Side-chain replacements in a minibinder against a Roadblock/LAMTOR2 domain

A phenylalanine on a loop, the only aromatic residue of the site, marks the surface studied here on a Roadblock/LAMTOR2 domain-containing protein from Pseudomonadota. Acidic residues precede it in the loop, and a helix with small and hydrophobic side chains runs nearby. All structures and outcomes below are computed, and none has been confirmed by experiment.

The target sequence is: MAVLSQLPEAVRVLAQVEADKLLADIFSLQAVVIASEDGFDVASAARDGIDPSRIAAMASSIAAISSVVSQEAHLGRSRSVTIDTDAGFAVVFTVRRSDVQLVINIVAGPDVLIGEVMYRAGQLARLLAQS

The starting minibinder, of 64 residues, is: SLPMTPPEREVYDIKYEILDSFFYALGRGKGMSDDEAREMGDTNARRMAENAIRAHQARRAAAQ

Here is the predicted structure of the unmutated complex.
């Protein structure tokens, strides 16, 4: 018998509403995928041709790596990772909860205002942590 | 061996590949031999990817 905390349904619903809103508010975004730390999507909003489940698995792995790097460098708790590429950005934010740790992954095209994405992702991370 | 559905296998494979490569590089950066770093990569990647699948399966079972 496994003893694991579950994410409240109200939080899952909120995550989906917020993912949809974020994708709609920032036109250059391609995907907003909120996943458990285990790599399974909890909520997703994505344009056609994007597989949220693969993004969730990759983002959770990147978050785990950032935690190890932060520990090795004595930087404390990792909050986010930004991947700047020729074709856009991927941003991964961690969400600390007492039940299920979450990871927010945002994929954006090259025209995005990265500062806006970072601000909105941080806001969402804090909202999900407090819910 | 851990039984997995096809979607679970895909998640496992993605996680394993990424984590194995990372821990190998970390081990080499810490001065481990190639053999030691490869084992560190494999051991950590399998543990973490399996734990993720087990946690997912347990959560699904509890929800039913």
């Amino acid at each position: 018998m496994a003893v694991l905390s579950q994410l409240p349904e109200a939080v899952r619903v909120l995550a989906q509403v917020e993912a949809d809103k974020l994708l709609a508010d920032i036109f250059s975004l391609q995907a907003v995928v909120i996943a458990s730390e285990d790599g399974f999507d909890v909520a997703s909003a994505a344009r056609d041709g994007i597989d949220p489940s693969r993004i969730a698995a990759m983002a959770s792995s990147i978050a785990a790596i950032s935690s190890v790097v932060s520990q090795e460098a004595h930087l404390g708790r990792s909050r986010s990772v930004t991947i700047d590429t020729d074709a856009g950005f991927a941003v991964v934010f961690t969400v600390r909860r007492s039940d299920v740790q979450l990871v927010i992954n945002i994929v954006a095209g090259p025209d995005v205002l990265i500062g806006e994405v970072m601000y909105r992702a941080g806001q969402l991370a804090r909202l999900l942590a407090q819910s | 061996s851990l039984p997995m559905t096809p979607p679970e296998r895909e998640v496992y494979d993605i996680k394993y590949e990424i984590l194995d490569s990372f821990f190998y590089a970390l081990g080499r950066g810490k001065g481990m031999s190639d053999d030691e770093a490869r084992e560190m990569g494999d051991t950590n990647a399998r543990r973490m990817a399996e734990n993720a699948i087990r946690a997912h399966q347990a959560r699904r079972a509890a929800a039913q």

The target's phenylalanine, Phe40, meets binder Glu8 and Val11 from the first helix and Ile53 and His56 from the second. The binder's first helix continues along the target helix, from target Arg54 to Glu72. Each round makes one or two replacements in the running best, initially the starting design.

Round one changes binder Lys15 to Met and Phe23 to His, both in the first helix. The lysine hydrogen-bonds to target Ser60, while the phenylalanine only grazes target Val68. Following these replacements, the target is predicted to be bound far worse than by the running best. The variant cannot be placed reliably on the target. Methionine cannot donate the lysine's hydrogen bond, which may matter, but the two replacements cannot be judged separately.

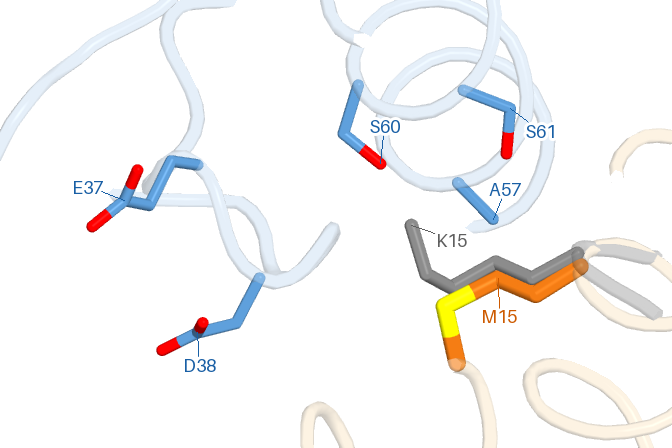
Binder Lys15 to Met, overlaid on the earlier pose near target Asp38, Ser60 and Ser61, with the old side chain gray, the new one orange and target residues blue. Here and below, any dashes link polar atoms that lie close in one sampled model; the text goes by what most predictions agree on, which may be fewer bonds.

Round two changes binder Phe22 to Lys, where the ring rests against target Ile65, Val68 and Val69. Against the target, this makes for a far worse predicted binder. No dependable binding arrangement emerges, probably because burying a charge on this hydrophobic patch is costly.

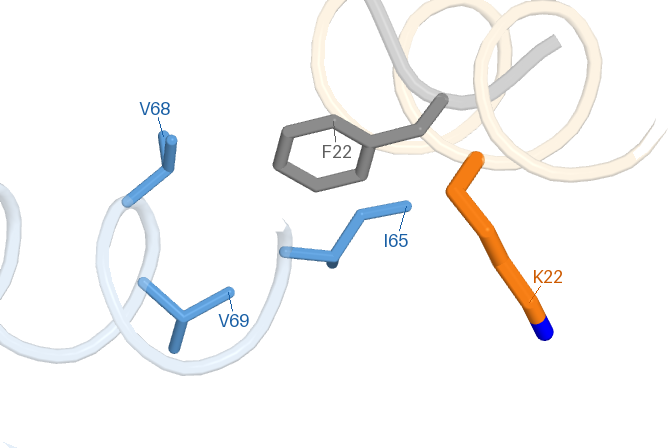
Binder Phe22 to Lys beside target Ile65, Val68 and Val69.

Round three combines binder Ile14 to Lys with Ala58 to Trp. The isoleucine lies against target Arg54, Ala57 and Met58; the alanine, in the second helix, has no lasting contact. So altered, the binder is expected to bind far less readily, and its position becomes uncertain. Lysine would bring positive charge close to target Arg54 and disturb nonpolar packing, although the bulky tryptophan may also contribute.

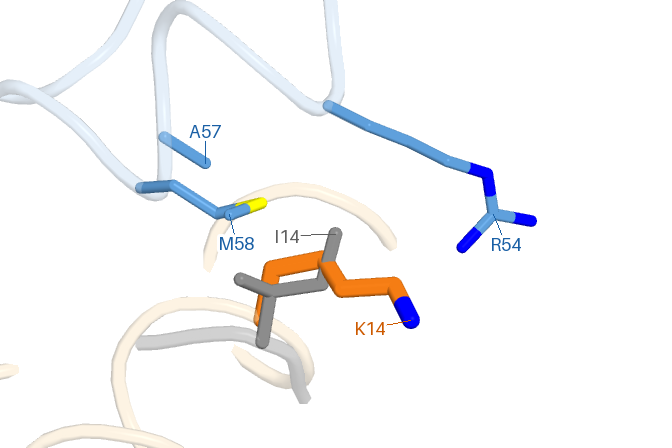
Binder Ile14 to Lys beside target Arg54, Ala57 and Met58.

Round four changes binder Leu26 to Phe and Ala55 to Arg. The leucine touches target Glu72, and the alanine, in the second helix, just reaches target Asp38. Under these replacements, the modelled interface becomes stronger, and both are carried forward. Phe26 contacts target Val68 as well as Glu72, while Arg55 lies against target Leu4 and forms a salt bridge with Asp38. Binder Phe23 and Arg59 also settle against target Val68 and Leu4, respectively. Either charge pairing or broader packing could explain the gain.

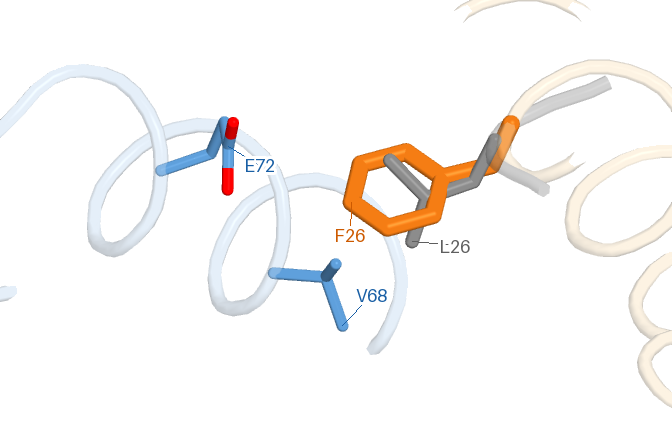
Binder Leu26 to Phe beside target Val68 and Glu72.

Round five changes binder Ile18 to Leu and Arg59 to Ser. Ile18 sits on target Met58 and Ser61. Arg59, late in the second helix, touches target Leu4 and Val100, hydrogen-bonds with Ser5 and Gln6, and pairs with Asp38. This variant is predicted to bind less avidly than the running best. Leucine keeps the same partners, whereas serine only brushes target Leu4, Ser5 and Gln6, so the shortening at position 59 is the likelier cause.

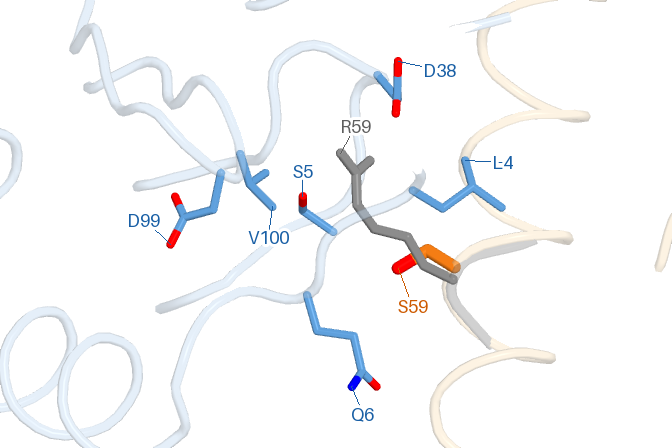
Binder Arg59 to Ser among target Leu4, Ser5, Gln6, Asp38 and Val100.

Round six returns binder Phe26 to Leu, removing the ring that contacts target Val68 and Glu72. Following this replacement, the target is expected to be bound about as well as before, and the running best keeps Phe26. Leucine makes only glancing contact with target Val68. The ring thus seems dispensable, which points to Arg55 as the main source of the gain in round four.

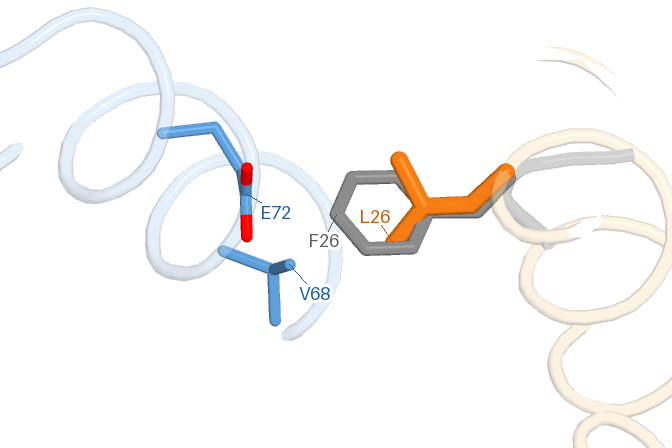
Binder Phe26 to Leu beside target Val68 and Glu72.

Round seven changes binder Ile14 to Leu and Phe22 to Leu. The former contacts target Arg54, Ala57 and Met58, the latter Ile65, Val68 and Val69. The pair makes for a far worse binder in the prediction, with no reliable placement on the target. Both positions remain hydrophobic, so size or shape apparently matters in at least one.

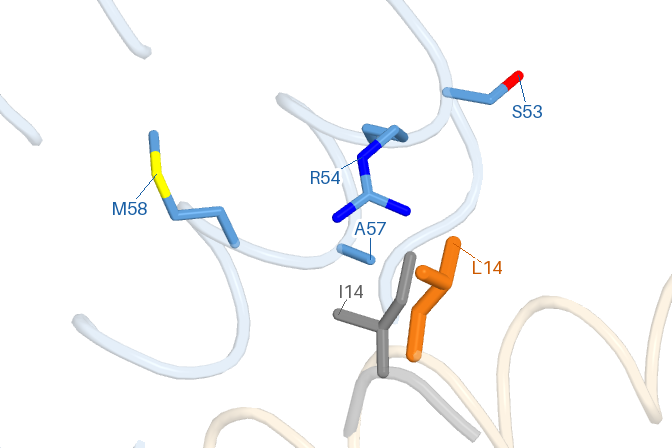
Binder Ile14 to Leu beside target Ser53, Arg54, Ala57 and Met58.

Round eight changes binder Thr5 to Asp, at a loop position with no persistent target contact. With this replacement, the binder is predicted to bind much as before, and threonine is retained. The aspartate also finds no partner, presumably leaving its charge in solvent.

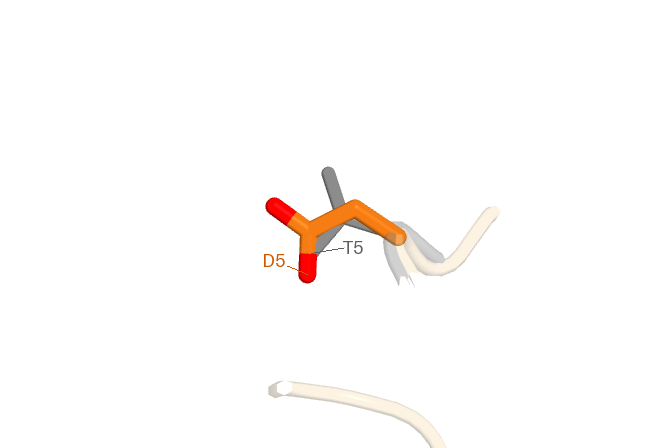
Binder Thr5 to Asp, with no target residue near enough to draw.

Round nine makes binder Phe22 to Leu alone, again removing the ring from target Ile65, Val68 and Val69. Under this replacement, the computed interface becomes far weaker. Leucine reaches only Ile65, and new contacts from binder Leu19 to target Ser61 and binder Phe23 to target Ile65 do not compensate. The patch appears to need the breadth of the ring. This loss could by itself explain round seven, leaving the effect of Leu14 unknown.

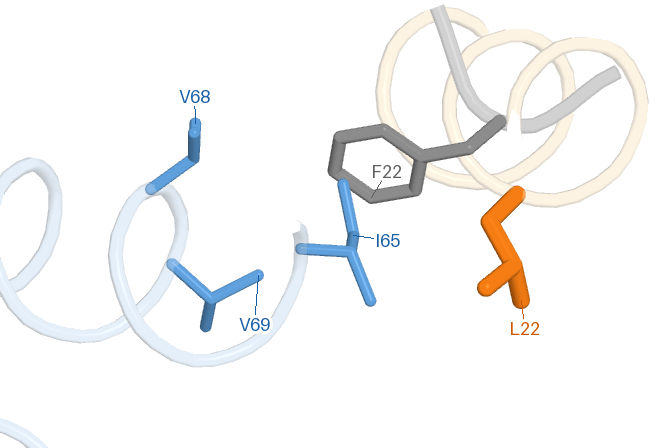
Binder Phe22 to Leu beside target Ile65, Val68 and Val69.

Round ten changes binder Arg59 to Tyr, where the arginine engages target Leu4, Ser5, Gln6, Asp38 and Val100. The variant is expected to bind far less avidly than the running best. Tyrosine touches target Leu4 and hydrogen-bonds to Gln6, but loses the other partners, including the salt bridge. A rigid ring may fit this space less well than a flexible chain.

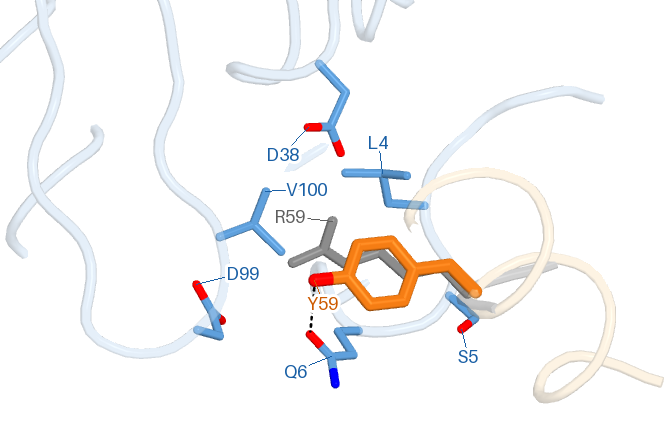
Binder Arg59 to Tyr among target Leu4, Ser5, Gln6, Asp38 and Val100.

Round eleven changes binder Phe26 to Pro and Arg55 to Leu. The ring lies on target Val68 and Glu72, and the arginine on target Leu4 and Asp38. Following these replacements, predicted binding is far worse. Proline makes no stable contact, and leucine touches target Glu37 but cannot form a salt bridge. Binder Phe23 and Lys30 also lose target Val68 and Glu72, respectively, suggesting that proline distorts the first helix. Either replacement could be responsible.

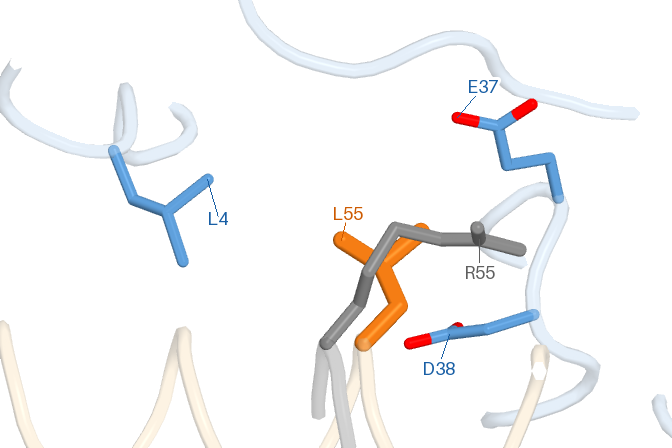
Binder Arg55 to Leu beside target Leu4, Glu37 and Asp38.

Round twelve changes binder Leu19 to Tyr, in the first helix, where leucine scarcely reaches target Ser61 and Ile65. This makes for a better predicted binder, which becomes the running best. Tyrosine lies against target Ser61, Ala64 and Ile65, and binder Lys15 gains a hydrogen bond to target Ser61. The small serine and alanine probably leave room that the larger ring fills.

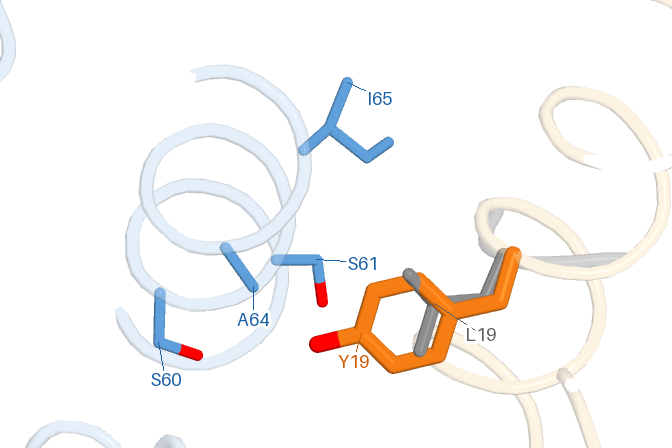
Binder Leu19 to Tyr beside target Ser60, Ser61, Ala64 and Ile65.

Round thirteen changes binder Glu10 to His and Arg59 to Met. Glu10 pairs with target Arg54 but lies near the like-charged Asp51. Arg59 now contacts target Leu4, Asp38, Val100 and the backbone of Ser5 and Asp99. The altered binder is expected to bind about as before, and neither replacement is kept. Histidine only skims the target, giving up an attraction and a repulsion together. Methionine touches target Val100 while its backbone bonds to Ser5; binder Arg55 gains a salt bridge to target Glu37, and binder Ala63 meets target Ser5. Gains and losses may cancel.

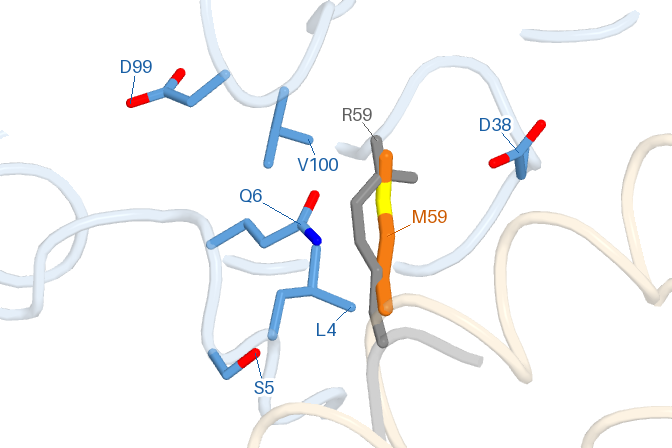
Binder Arg59 to Met among target Leu4, Ser5, Asp38, Asp99 and Val100.

Round fourteen repeats binder Thr5 to Asp, with the threonine still lacking a regular partner. Under this replacement, the modelled interface becomes neither clearly stronger nor weaker, and the running best stands. Aspartate again stays off the target, consistent with a position outside the interface.

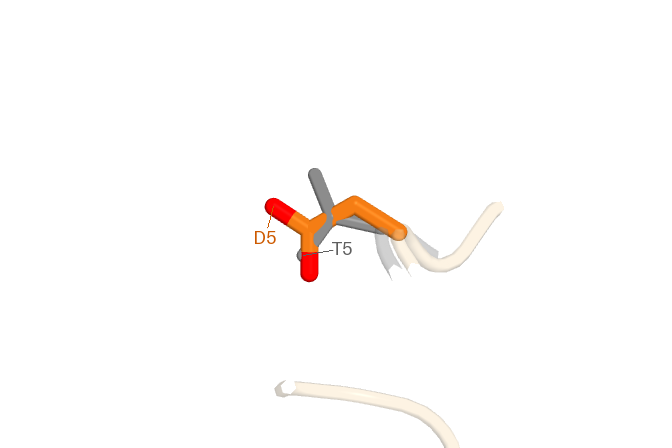
Binder Thr5 to Asp, with no target residue within drawing range.

Round fifteen combines binder Arg59 to Met with Ala62 to Thr. The arginine holds the same contacts around target Ser5, Asp38 and Val100, while the alanine, in the binder's tail, grazes target Gln6. This variant is predicted to bind more avidly than the running best, and both replacements are kept. Met59 again touches target Val100 and pairs backbone to backbone with Ser5. Binder Arg55 adds the bridge to target Glu37, and binder Ala61 makes a backbone hydrogen bond with target Val3. Thr62 has no lasting contact, so the gain may come from a repositioned tail. Since methionine came with no net gain in round thirteen, neither replacement can be credited alone.

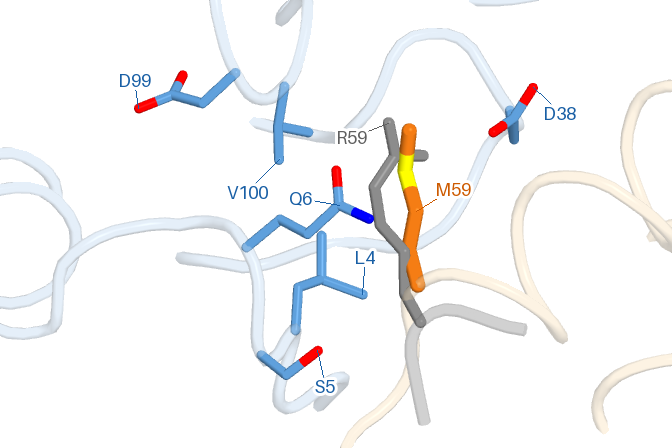
Binder Arg59 to Met near target Leu4, Ser5, Gln6, Asp38 and Val100.

Round sixteen changes binder Glu10 to Gln and Lys15 to Ile. The glutamate lies near target Asp51; the lysine touches target Asp38 and hydrogen-bonds to Ser60 and Ser61. Following these replacements, the target is predicted to be bound far worse, and no trustworthy model of the complex results. As in round one, losing the lysine's polar contacts is a plausible cause, though it is not isolated.

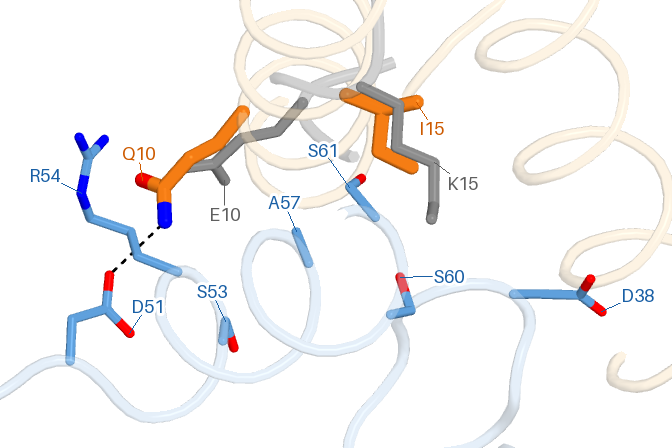
Binder Lys15 to Ile and Glu10 to Gln near target Asp38, Asp51, Arg54, Ser60 and Ser61.

Round seventeen changes binder Ile14 to Phe and Met59 to Tyr. Ile14 rests on target Arg54, Ala57 and Met58, and Met59 engages target Ser5 and Val100. Together they make for a far worse computed binder. Phe14 loses target Arg54, while binder Val11 and Ile18 lose target Ala57 and Met58, respectively. Tyr59 keeps the methionine's partners and adds target Leu4, Gln6 and Asp99. The larger ring at position 14 may lift the first helix, although tyrosine at 59 also fares badly in round ten.

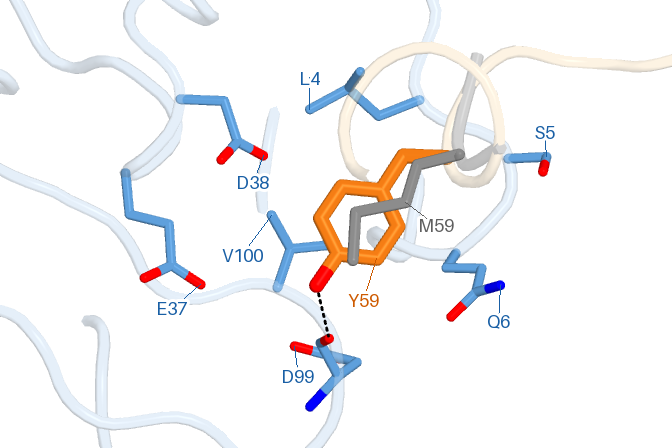
Binder Met59 to Tyr among target Leu4, Ser5, Gln6, Asp99 and Val100.

Round eighteen changes binder Arg55 to Tyr, where arginine forms salt bridges with target Glu37 and Asp38. The binder is now expected to bind far less readily. Tyrosine touches target Leu4 and Asp38 without pairing charges, binder Met59 loses its backbone bonds to target Ser5, and binder Lys15 leaves target Asp38. The acidic loop seems to need a positive charge more than bulk.

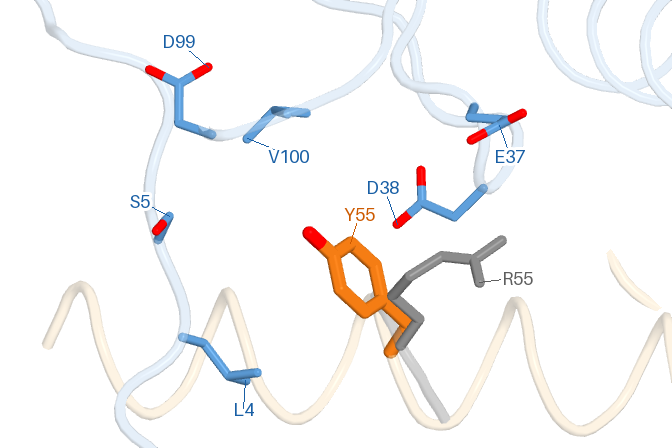
Binder Arg55 to Tyr beside target Leu4, Ser5, Glu37 and Asp38.

The overall best design comes from round fifteen and carries Leu19 to Tyr, Leu26 to Phe, Ala55 to Arg, Arg59 to Met and Ala62 to Thr. It is predicted to bind far better than the starting design, and its interface is modelled with confidence.

Its sequence is: SLPMTPPEREVYDIKYEIYDSFFYAFGRGKGMSDDEAREMGDTNARRMAENAIRRHQAMRATAQ

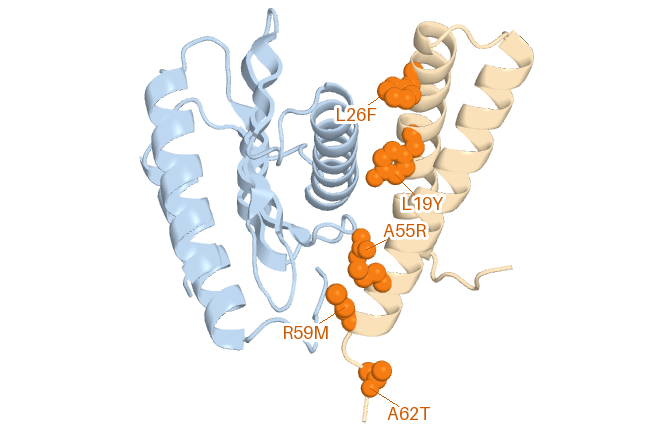
The whole final complex, with the target pale blue, the binder pale orange and side chains that differ from the start as orange spheres.

The predictions favor a binder whose first helix fits the target helix closely: Ile14 and Ile18 around target Met58, a tyrosine at 19 over target Ser61, Ala64 and Ile65, and a phenylalanine at 22 spanning target Ile65, Val68 and Val69. Binder Lys15 probably serves as a hydrogen-bond donor to the target's serines. On the second helix, they favor arginine at 55 facing target Glu37 and Asp38, and a long, flexible methionine or arginine at 59 near target Ser5 and Val100. The contacts around target Phe40 persist, though no replacement tests them. Binder position 26 accepts leucine or phenylalanine, and position 5 threonine or aspartate.

The clearest things to avoid in the binder are leucine or lysine at 22 and tyrosine at 55 or 59. Paired replacements also argue, less directly, against charge or added bulk at 14, nonpolar residues at 15, proline at 26 and a short side chain at 59.